An antibody Fv against the ribosomal processing protease Prp

The surface that this antibody covers on Prp, a ribosomal processing cysteine protease from Lactobacillaceae, runs from an acidic helix, across a loop bearing tyrosine, proline and lysine, to strands where lysines lie among hydrophobic side chains. The heavy variable domain (VH) lies mainly over the helix and loop, and the light variable domain (VL) over the strands. Every structure described here is computed rather than measured, as is every gain, loss or neutral effect.

Target sequence: MIKAIFFQDQNSNFSSFSITGHAESGPYGQDIVCAAVSGLSITIINGLKDIANDNPQVIIDEDNGGLMKVDKLSSQHDTQILLETFYNGIADMAESYPKNLTLKLKTQ

Starting design: VH: EVKLEESGGGLVQAGGSMKLSCVASGFTKPVRVMNWVRQSPEKGLEWVAEIVSDPFDTATHYAESVKGRFSISRDDSRSTVYLQMNNLRAEDTGIYYCTRINVRENHYTDYWGQGTSVTVSS VL: DIVLTQSPASLAVSPGQRATISCRPSESIDDGDFIDINWFQQKPGQPPKLLIYAVDDLASGVPARFTGSGSGTDFSLNIHPMEEDDIAMYFCQQTSESPQTFGGGTKLEIK

Backbone model:
Amino acid sequence: MIKAIFFQDQNSNFSSFSITGHAESGPYGQDIVCAAVSGLSITIINGLKDIANDNPQVIIDEDNGGLMKVDKLSSQHDTQILLETFYNGIADMAESYPKNLTLKLKTQ
Amino acid sequence: EVKLEESGGGLVQAGGSMKLSCVASGFTKPVRVMNWVRQSPEKGLEWVAEIVSDPFDTATHYAESVKGRFSISRDDSRSTVYLQMNNLRAEDTGIYYCTRINVRENHYTDYWGQGTSVTVSS
Amino acid sequence: DIVLTQSPASLAVSPGQRATISCRPSESIDDGDFIDINWFQQKPGQPPKLLIYAVDDLASGVPARFTGSGSGTDFSLNIHPMEEDDIAMYFCQQTSESPQTFGGGTKLEIK
């Protein structure tokens, strides 16, 4: 099971996200969803750095089923557009594959 | 307008069977995760069963108190979820709600039907 | 199974005052970054209605006088100021561990 958690501040700006379970072995459907989540996540992280010129704190640990934590996301427009795009992509996958991916959103 | 409507409840003798229906209408996308939750004065709110569908297959899960006696199923062509209840007991008496889980937002129950009443007489 | 113990079973509060309802799980609910404790309101003859999810996030359309808090084995719902429209049963729910479970309920009345 892939778990994706997004955090927003009181102004509805994304401040961090966490993804776990994206490196776990599983049934054929699990591997496809894992690959899609991993590819999208890496693409967004690179976009934050290279296109939005943001400097997020990134922790990636592929042991124990995988962990990706991204912190200190700025409220800049370009950063938030990328994160909104990412969140919607994850939400579409969670809606299509509810047995493989769980999505949660928390306001802090 | 989003709506969940339960039907099929009523009075049944212990040991008997009953089939509940839940019709979902007004949803713009397939409803992939549905639950049955029952309510009684003695036990309060109690989760009963879940059905989860995706492009690969369908999974079902049951509360221990109903496992082997109850069966959840769906007919997507009719936008309907069913609960087949067999070997009914007095403790199965209650109001049965079908519920939707919003898998796009925090995996929480965002819609409840009005409920259908089940009374199991001894 | 995680048992959720609500207290008090019944509570009477004067309009404009503060109502506090407790929910205590039988074991700590700690999933690191996310805690699945929810609160529902149920008026007579109606299904439950979601008020609060994830401990303290308001559901859409719920007034800000409802607040949630807590961690571990101690969670609470607070209503301030209390209004006549708030007369209902209140239930907590956990969805952190299977099976999902509900508290026994708290009846809230006008004093």

Numbering is sequential along each chain and does not follow an antibody scheme. Binder residues carry the prefix VH or VL, and residues without a prefix belong to the target.

1. VH V103T + VL D33Y is predicted to boost binding over the starting design. In CDR-L1, VL D33 touches only F7, whereas the tyrosine lies against both I5 and F7. An aromatic ring plausibly suits this hydrophobic patch better than a carboxylate does. In CDR-H3, VH T103 keeps the valine's contact with P98 but gives up the one with E95. The separate effects are unknown, and both mutations are carried forward.

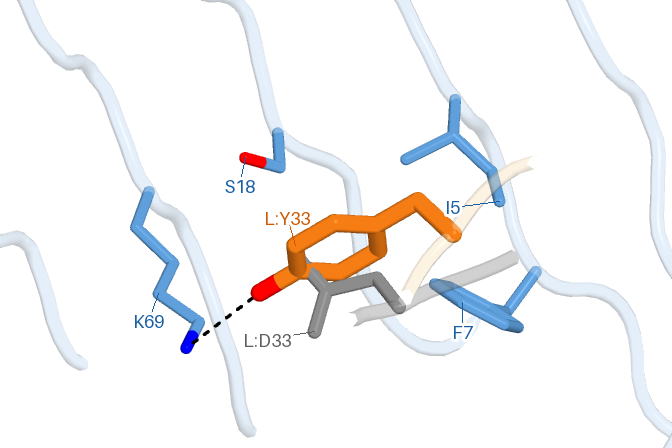
VL D33Y beside target I5 and F7, with the old side chain in gray, the new one in orange and target residues in blue. Throughout, dashed lines are the polar contacts of just the one model drawn; the discussion ignores those that don't recur across predictions.

2. VH R104F + VL D36T is expected to be a much weaker binder than the best design so far and is discarded. VH R104, in CDR-H3, rests on A91 and E95 of the helix and forms salt bridges with D92 and E95, while VL D36, in CDR-L1, pairs with K104. The mutant cannot be placed reliably on the target, so its contacts are unknown. Neither replacement is charged, which makes lost charge pairing at one or both sites a reasonable explanation.

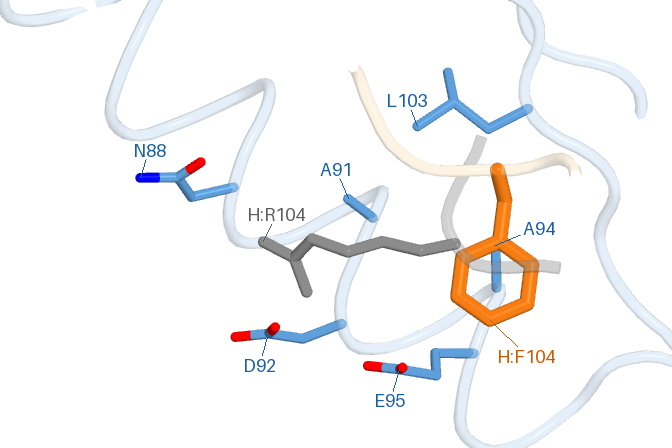
VH R104F, laid onto the earlier design's pose, near target A91, D92 and E95.

3. VH F56T + VH E105F scores below the best design so far and is not kept. The ring of VH F56, in CDR-H2, nestles among Y28, G29, I32 and Y97, but the smaller threonine only grazes Y97. In CDR-H3, VH F105 adds Y87 to the glutamate's contact with L103, and further contacts appear elsewhere. The lost aromatic packing in CDR-H2 may outweigh these gains, although the pair does not separate the two effects.

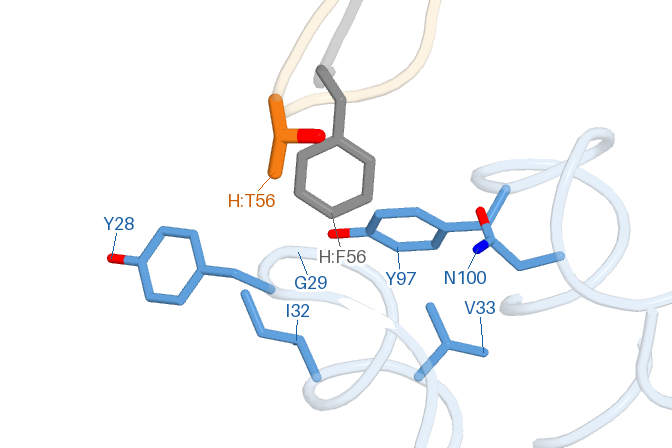
VH F56T with target Y28, G29, I32 and Y97.

4. VH E105F + VH N106I is computed to be strongly unfavorable, and the best design so far stands. VH F105 again reaches Y87 and L103. Its neighbor VH N106 lies along a target strand, making a backbone-to-backbone hydrogen bond with L103, touching K104 and L105, and hydrogen bonding to the L105 backbone. Isoleucine retains the L103 bond and the K104 contact but loses L105. A branched, nonpolar side chain may fit poorly beside this exposed backbone, though a cost from the phenylalanine cannot be excluded.

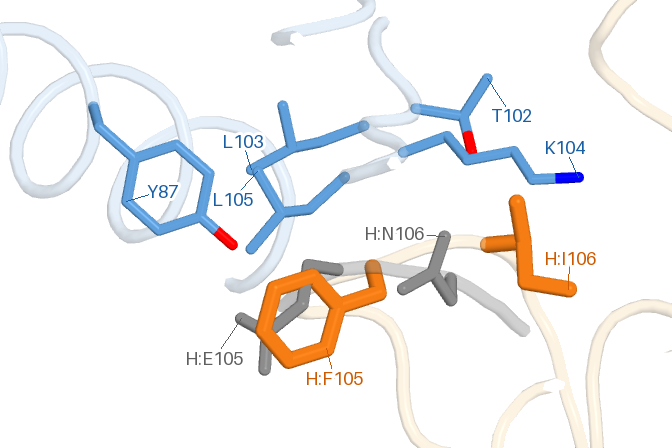
VH E105F + VH N106I with target Y87, L103, K104 and L105.

5. VH K29R scores about level with the best design so far and is not adopted. From this CDR-H1 position, lysine and arginine both form salt bridges with D92 and E95. The arginine also leans against E95, with no evident benefit. Either positive side chain appears adequate opposite the acidic helix.

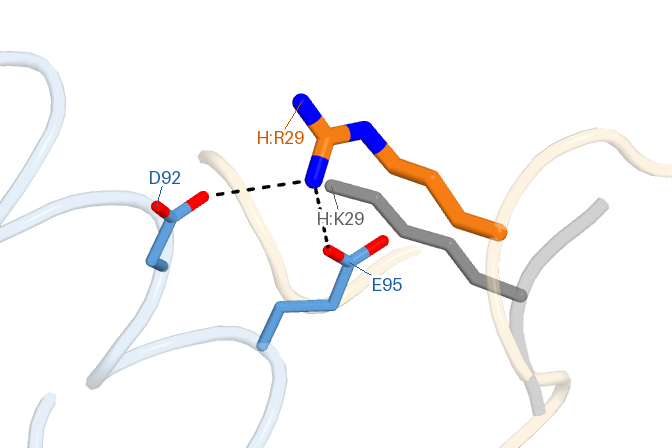
VH K29R with target D92 and E95.

6. VH E105V makes the design more likely to bind, by the model. The glutamate touches L103 and has no salt bridge, whereas valine meets both L103 and Y87. Replacing an unpaired charge with a compact hydrophobic group probably suits this largely nonpolar spot. The gain comes despite the loss of the salt bridge between VL D56 and K106, and the valine joins the best design so far.

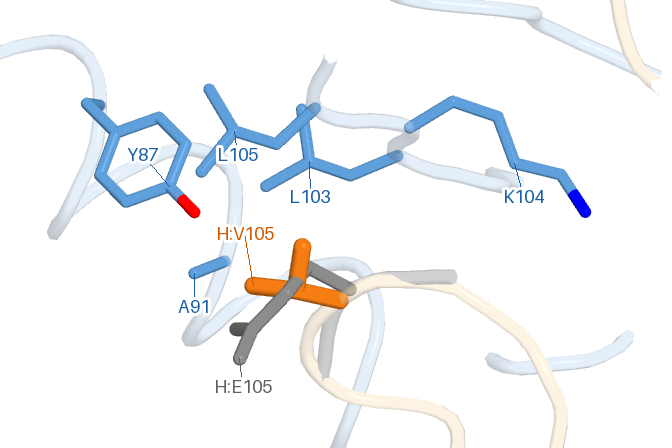
VH E105V with target Y87, A91 and L103.

7. VH T103Q + VL F34L is predicted to diminish binding sharply and is set aside. VH Q103 touches P98 as the threonine does. In CDR-L1, VL F34 spreads across I5, K104, L105 and K106. Leucine loses L105 but keeps the others and adds a backbone hydrogen bond to K104. These modest changes do not explain so large a drop. A flat ring may cover the strands better, or glutamine may be too long for its site.

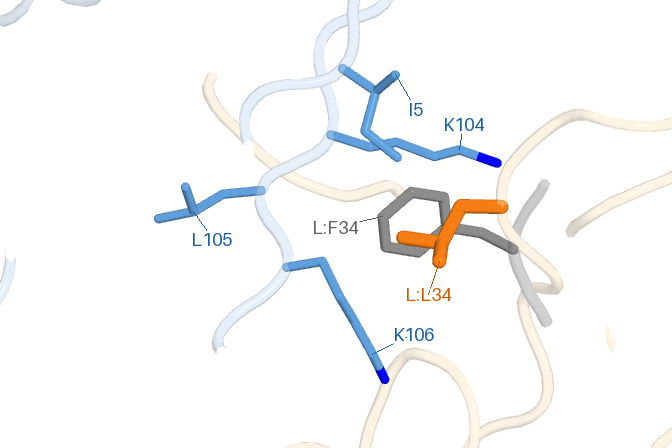
VL F34L with target I5, K104, L105 and K106.

8. With VH T58Y + VH N106E, the design is far less likely to bind, by the model, and neither mutation is retained. In the best design so far, VH T58 in CDR-H2 only brushes K99, and VH N106 pairs its backbone with that of L103. No dependable model of the mutant complex emerges. Tyrosine could crowd CDR-H2, or a longer, charged side chain could disturb the backbone pairing, but both ideas are conjecture.

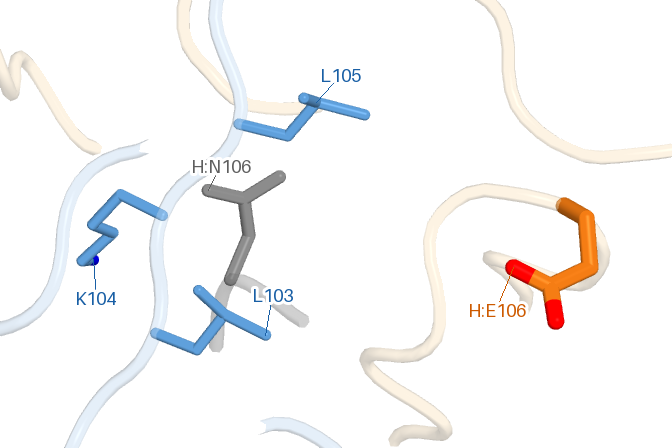
VH N106E, laid onto the earlier design's pose, beside target L103, K104 and L105.

9. VH D54N + VH V105E scores far below the best design so far and is dropped. VH D54, in CDR-H2, touches Y97 and forms a salt bridge with K99. The similarly sized but neutral asparagine keeps only the Y97 contact, and nearby VH F56 comes away from G29, I32 and Y97. The second mutation undoes the favorable change of mutant 6, exchanging packing against Y87 for a hydrogen bond. Both mutations probably contribute.

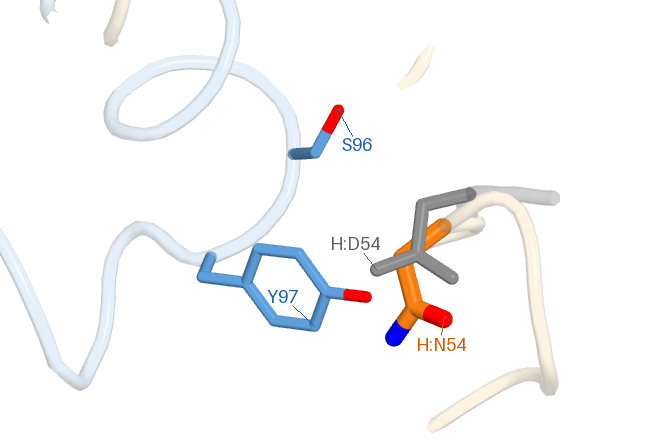
VH D54N near target S96 and Y97, with the old binder laid onto the new pose.

10. VH R100Q + VL F34V is expected to be a much weaker binder and is not carried forward. VH R100, in CDR-H3, makes only glancing contact with E95, and glutamine finds no lasting partner on the target. VL V34 still reaches I5 and K104 but no longer L105 or K106. The antibody shifts: VL D56 and VL D57 gain salt bridges with K106, while VH T103 leaves P98 and VH R104 loses A91 and D92. The missing ring, a change in the support of CDR-H3, or both could underlie the movement.

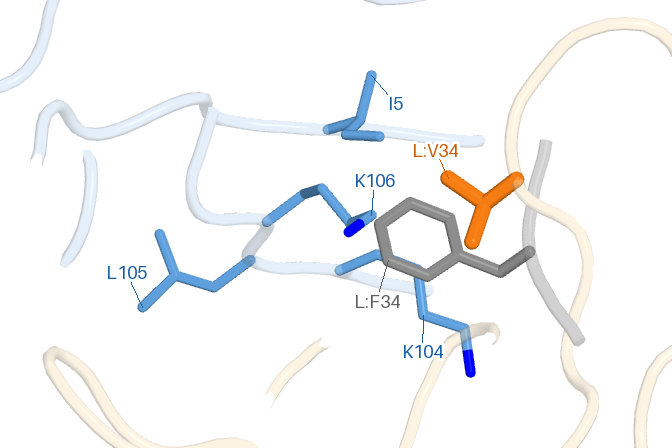
VL F34V with target I5, K104, L105 and K106.

11. VH R104I is computed to be highly unfavorable, so the arginine stays. Isoleucine still touches the helix, at A94 and E95, but cannot replace the salt bridges with D92 and E95. Packing is also lost between VH F56 and I32, VH T103 and P98, and VH V105 and Y87, and a new salt bridge from VH R100 to E95 does not compensate. This single mutation isolates the arginine's importance and suggests, in line with mutant 2, that hydrophobic bulk is no substitute for its charge and reach.

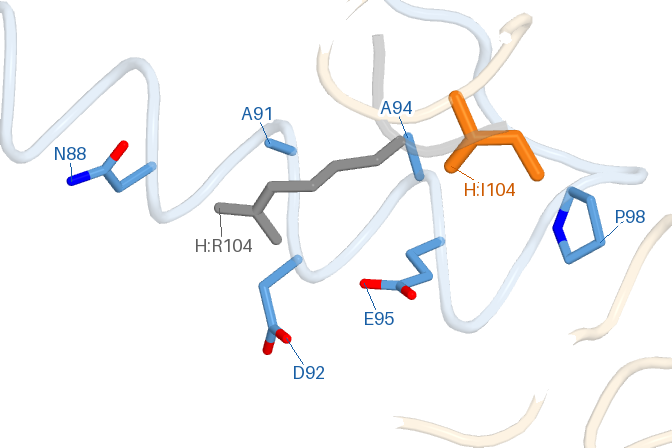
VH R104I with target A91, D92, A94 and E95.

12. VH N106S + VH H107Q scores above the best design so far and takes its place. Serine preserves the backbone pairing with L103 and adds both packing and a hydrogen bond with K104. Next along CDR-H3, VH H107 merely skims T102 and K104, whereas glutamine hydrogen bonds to the P98 backbone. Elsewhere, VH T103 bonds to the E95 backbone, and K3 gains a salt bridge with VL D31 and contact with VL F34. In exchange, VH V105 leaves Y87 and L103, and VL F34 leaves K106. Better placed polar groups may explain the net gain, but neither mutation can be credited alone.

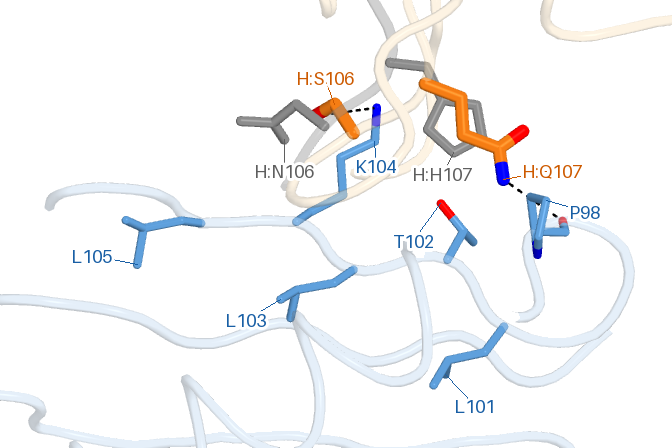
VH N106S + VH H107Q with target P98, T102, L103 and K104.

13. VH D54Q is predicted to diminish binding, and the aspartate is retained. Glutamine trades the salt bridge with K99 for contact with Y97 and a hydrogen bond to the S96 backbone. The surroundings rearrange: VH R32 replaces VH K29 as a partner of E95, VH V33 loses P98, and VH V52 moves from K99 to S96. Together with mutant 9, this suggests that a neutral amide cannot stand in for the negative charge facing K99.

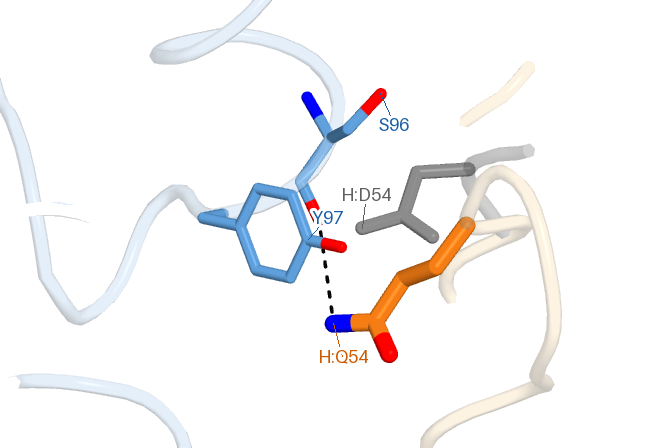
VH D54Q near target S96 and Y97, with the old binder laid onto the new pose.

14. VH V52I is computed to be roughly neutral, leaving the best design so far unchanged. Valine and isoleucine both rest against K99 from this CDR-H2 position. The extra carbon seems to be accommodated without finding a new partner.

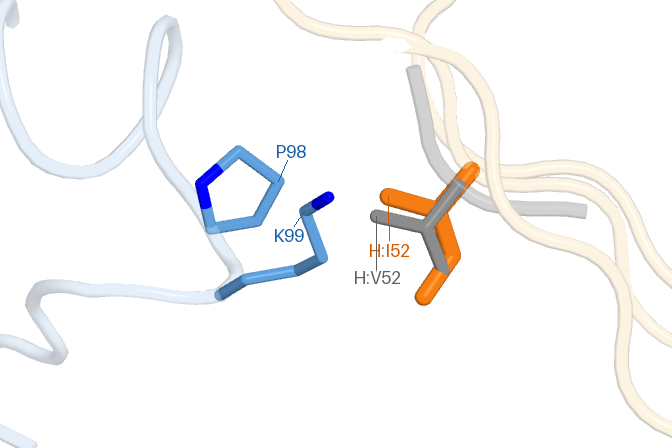
VH V52I with target P98 and K99.

15. VL F34G leaves the design much less likely to bind, by the model, and is rejected. In the best design so far, the phenylalanine spans K3, A4, I5, T102 and K104, bridging strands from both ends of the target chain. The mutant's placement is too uncertain to assign contacts. Glycine removes the whole side chain and may also loosen CDR-L1. The result fits the view that losing the ring contributes to the declines in mutants 7 and 10.

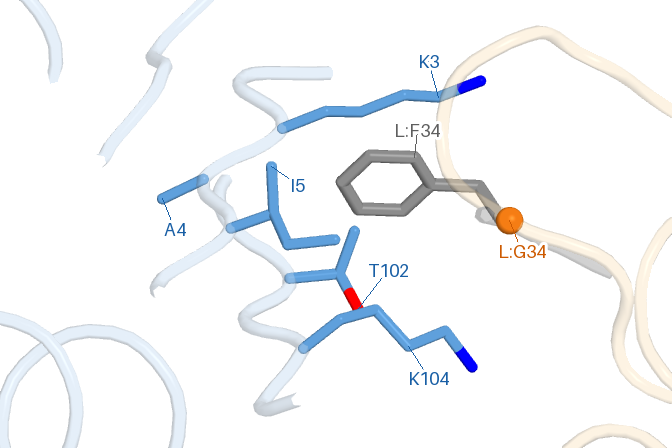
VL F34G, laid onto the earlier design's pose, with target K3, A4, I5, T102 and K104.

The best design overall is mutant 12, which carries VH V103T + VH E105V + VH N106S + VH H107Q + VL D33Y. It is expected to be a much stronger binder than the starting design, and its interface is predicted with confidence.

Final design: VH: EVKLEESGGGLVQAGGSMKLSCVASGFTKPVRVMNWVRQSPEKGLEWVAEIVSDPFDTATHYAESVKGRFSISRDDSRSTVYLQMNNLRAEDTGIYYCTRINTRVSQYTDYWGQGTSVTVSS VL: DIVLTQSPASLAVSPGQRATISCRPSESIDDGYFIDINWFQQKPGQPPKLLIYAVDDLASGVPARFTGSGSGTDFSLNIHPMEEDDIAMYFCQQTSESPQTFGGGTKLEIK

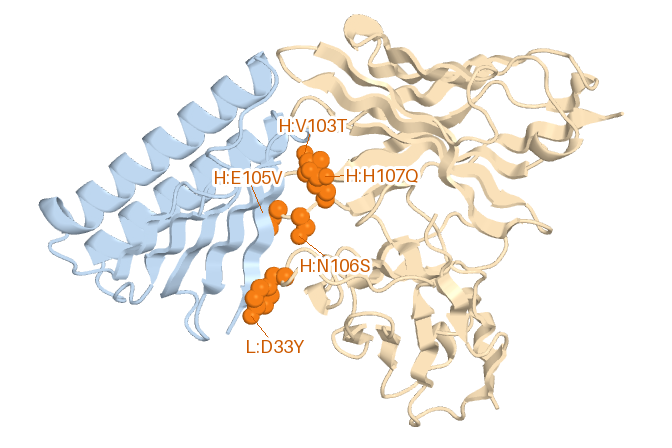
The final complex, with the target in pale blue, the binder in pale orange and side chains that differ from the start as orange spheres.

On this surface of Prp, the predictions favor charges matched region by region. The acidic helix calls for arginine at VH 104, facing D92 and E95, supported by lysine or arginine at VH 29. K99 in the loop calls for aspartate at VH 54, with valine or isoleucine alongside at VH 52. The final model also pairs VH D57 with K99, and VL aspartates with K3, K104 and K106, although these are not tested individually.

The predictions also favor aromatic rings over the nonpolar patches. The case is clearest for VL F34 across the strands, while support for VL Y33 against I5 and F7, and for VH F56 against I32 and Y97, comes from paired mutations. In CDR-H3, valine is preferred to glutamate at VH 105, even though its packing does not persist in the final model. Neutral polar residues complete the favored loop, again on paired evidence: VH T103, VH S106 and VH Q107 all hydrogen bond to the target backbone.

The changes to avoid, by the model, are a hydrophobic replacement for VH R104, a neutral amide in place of VH D54, and the loss of the VL F34 ring. With less certainty, the same applies to shrinking VH F56 and to putting isoleucine or glutamate at VH 106.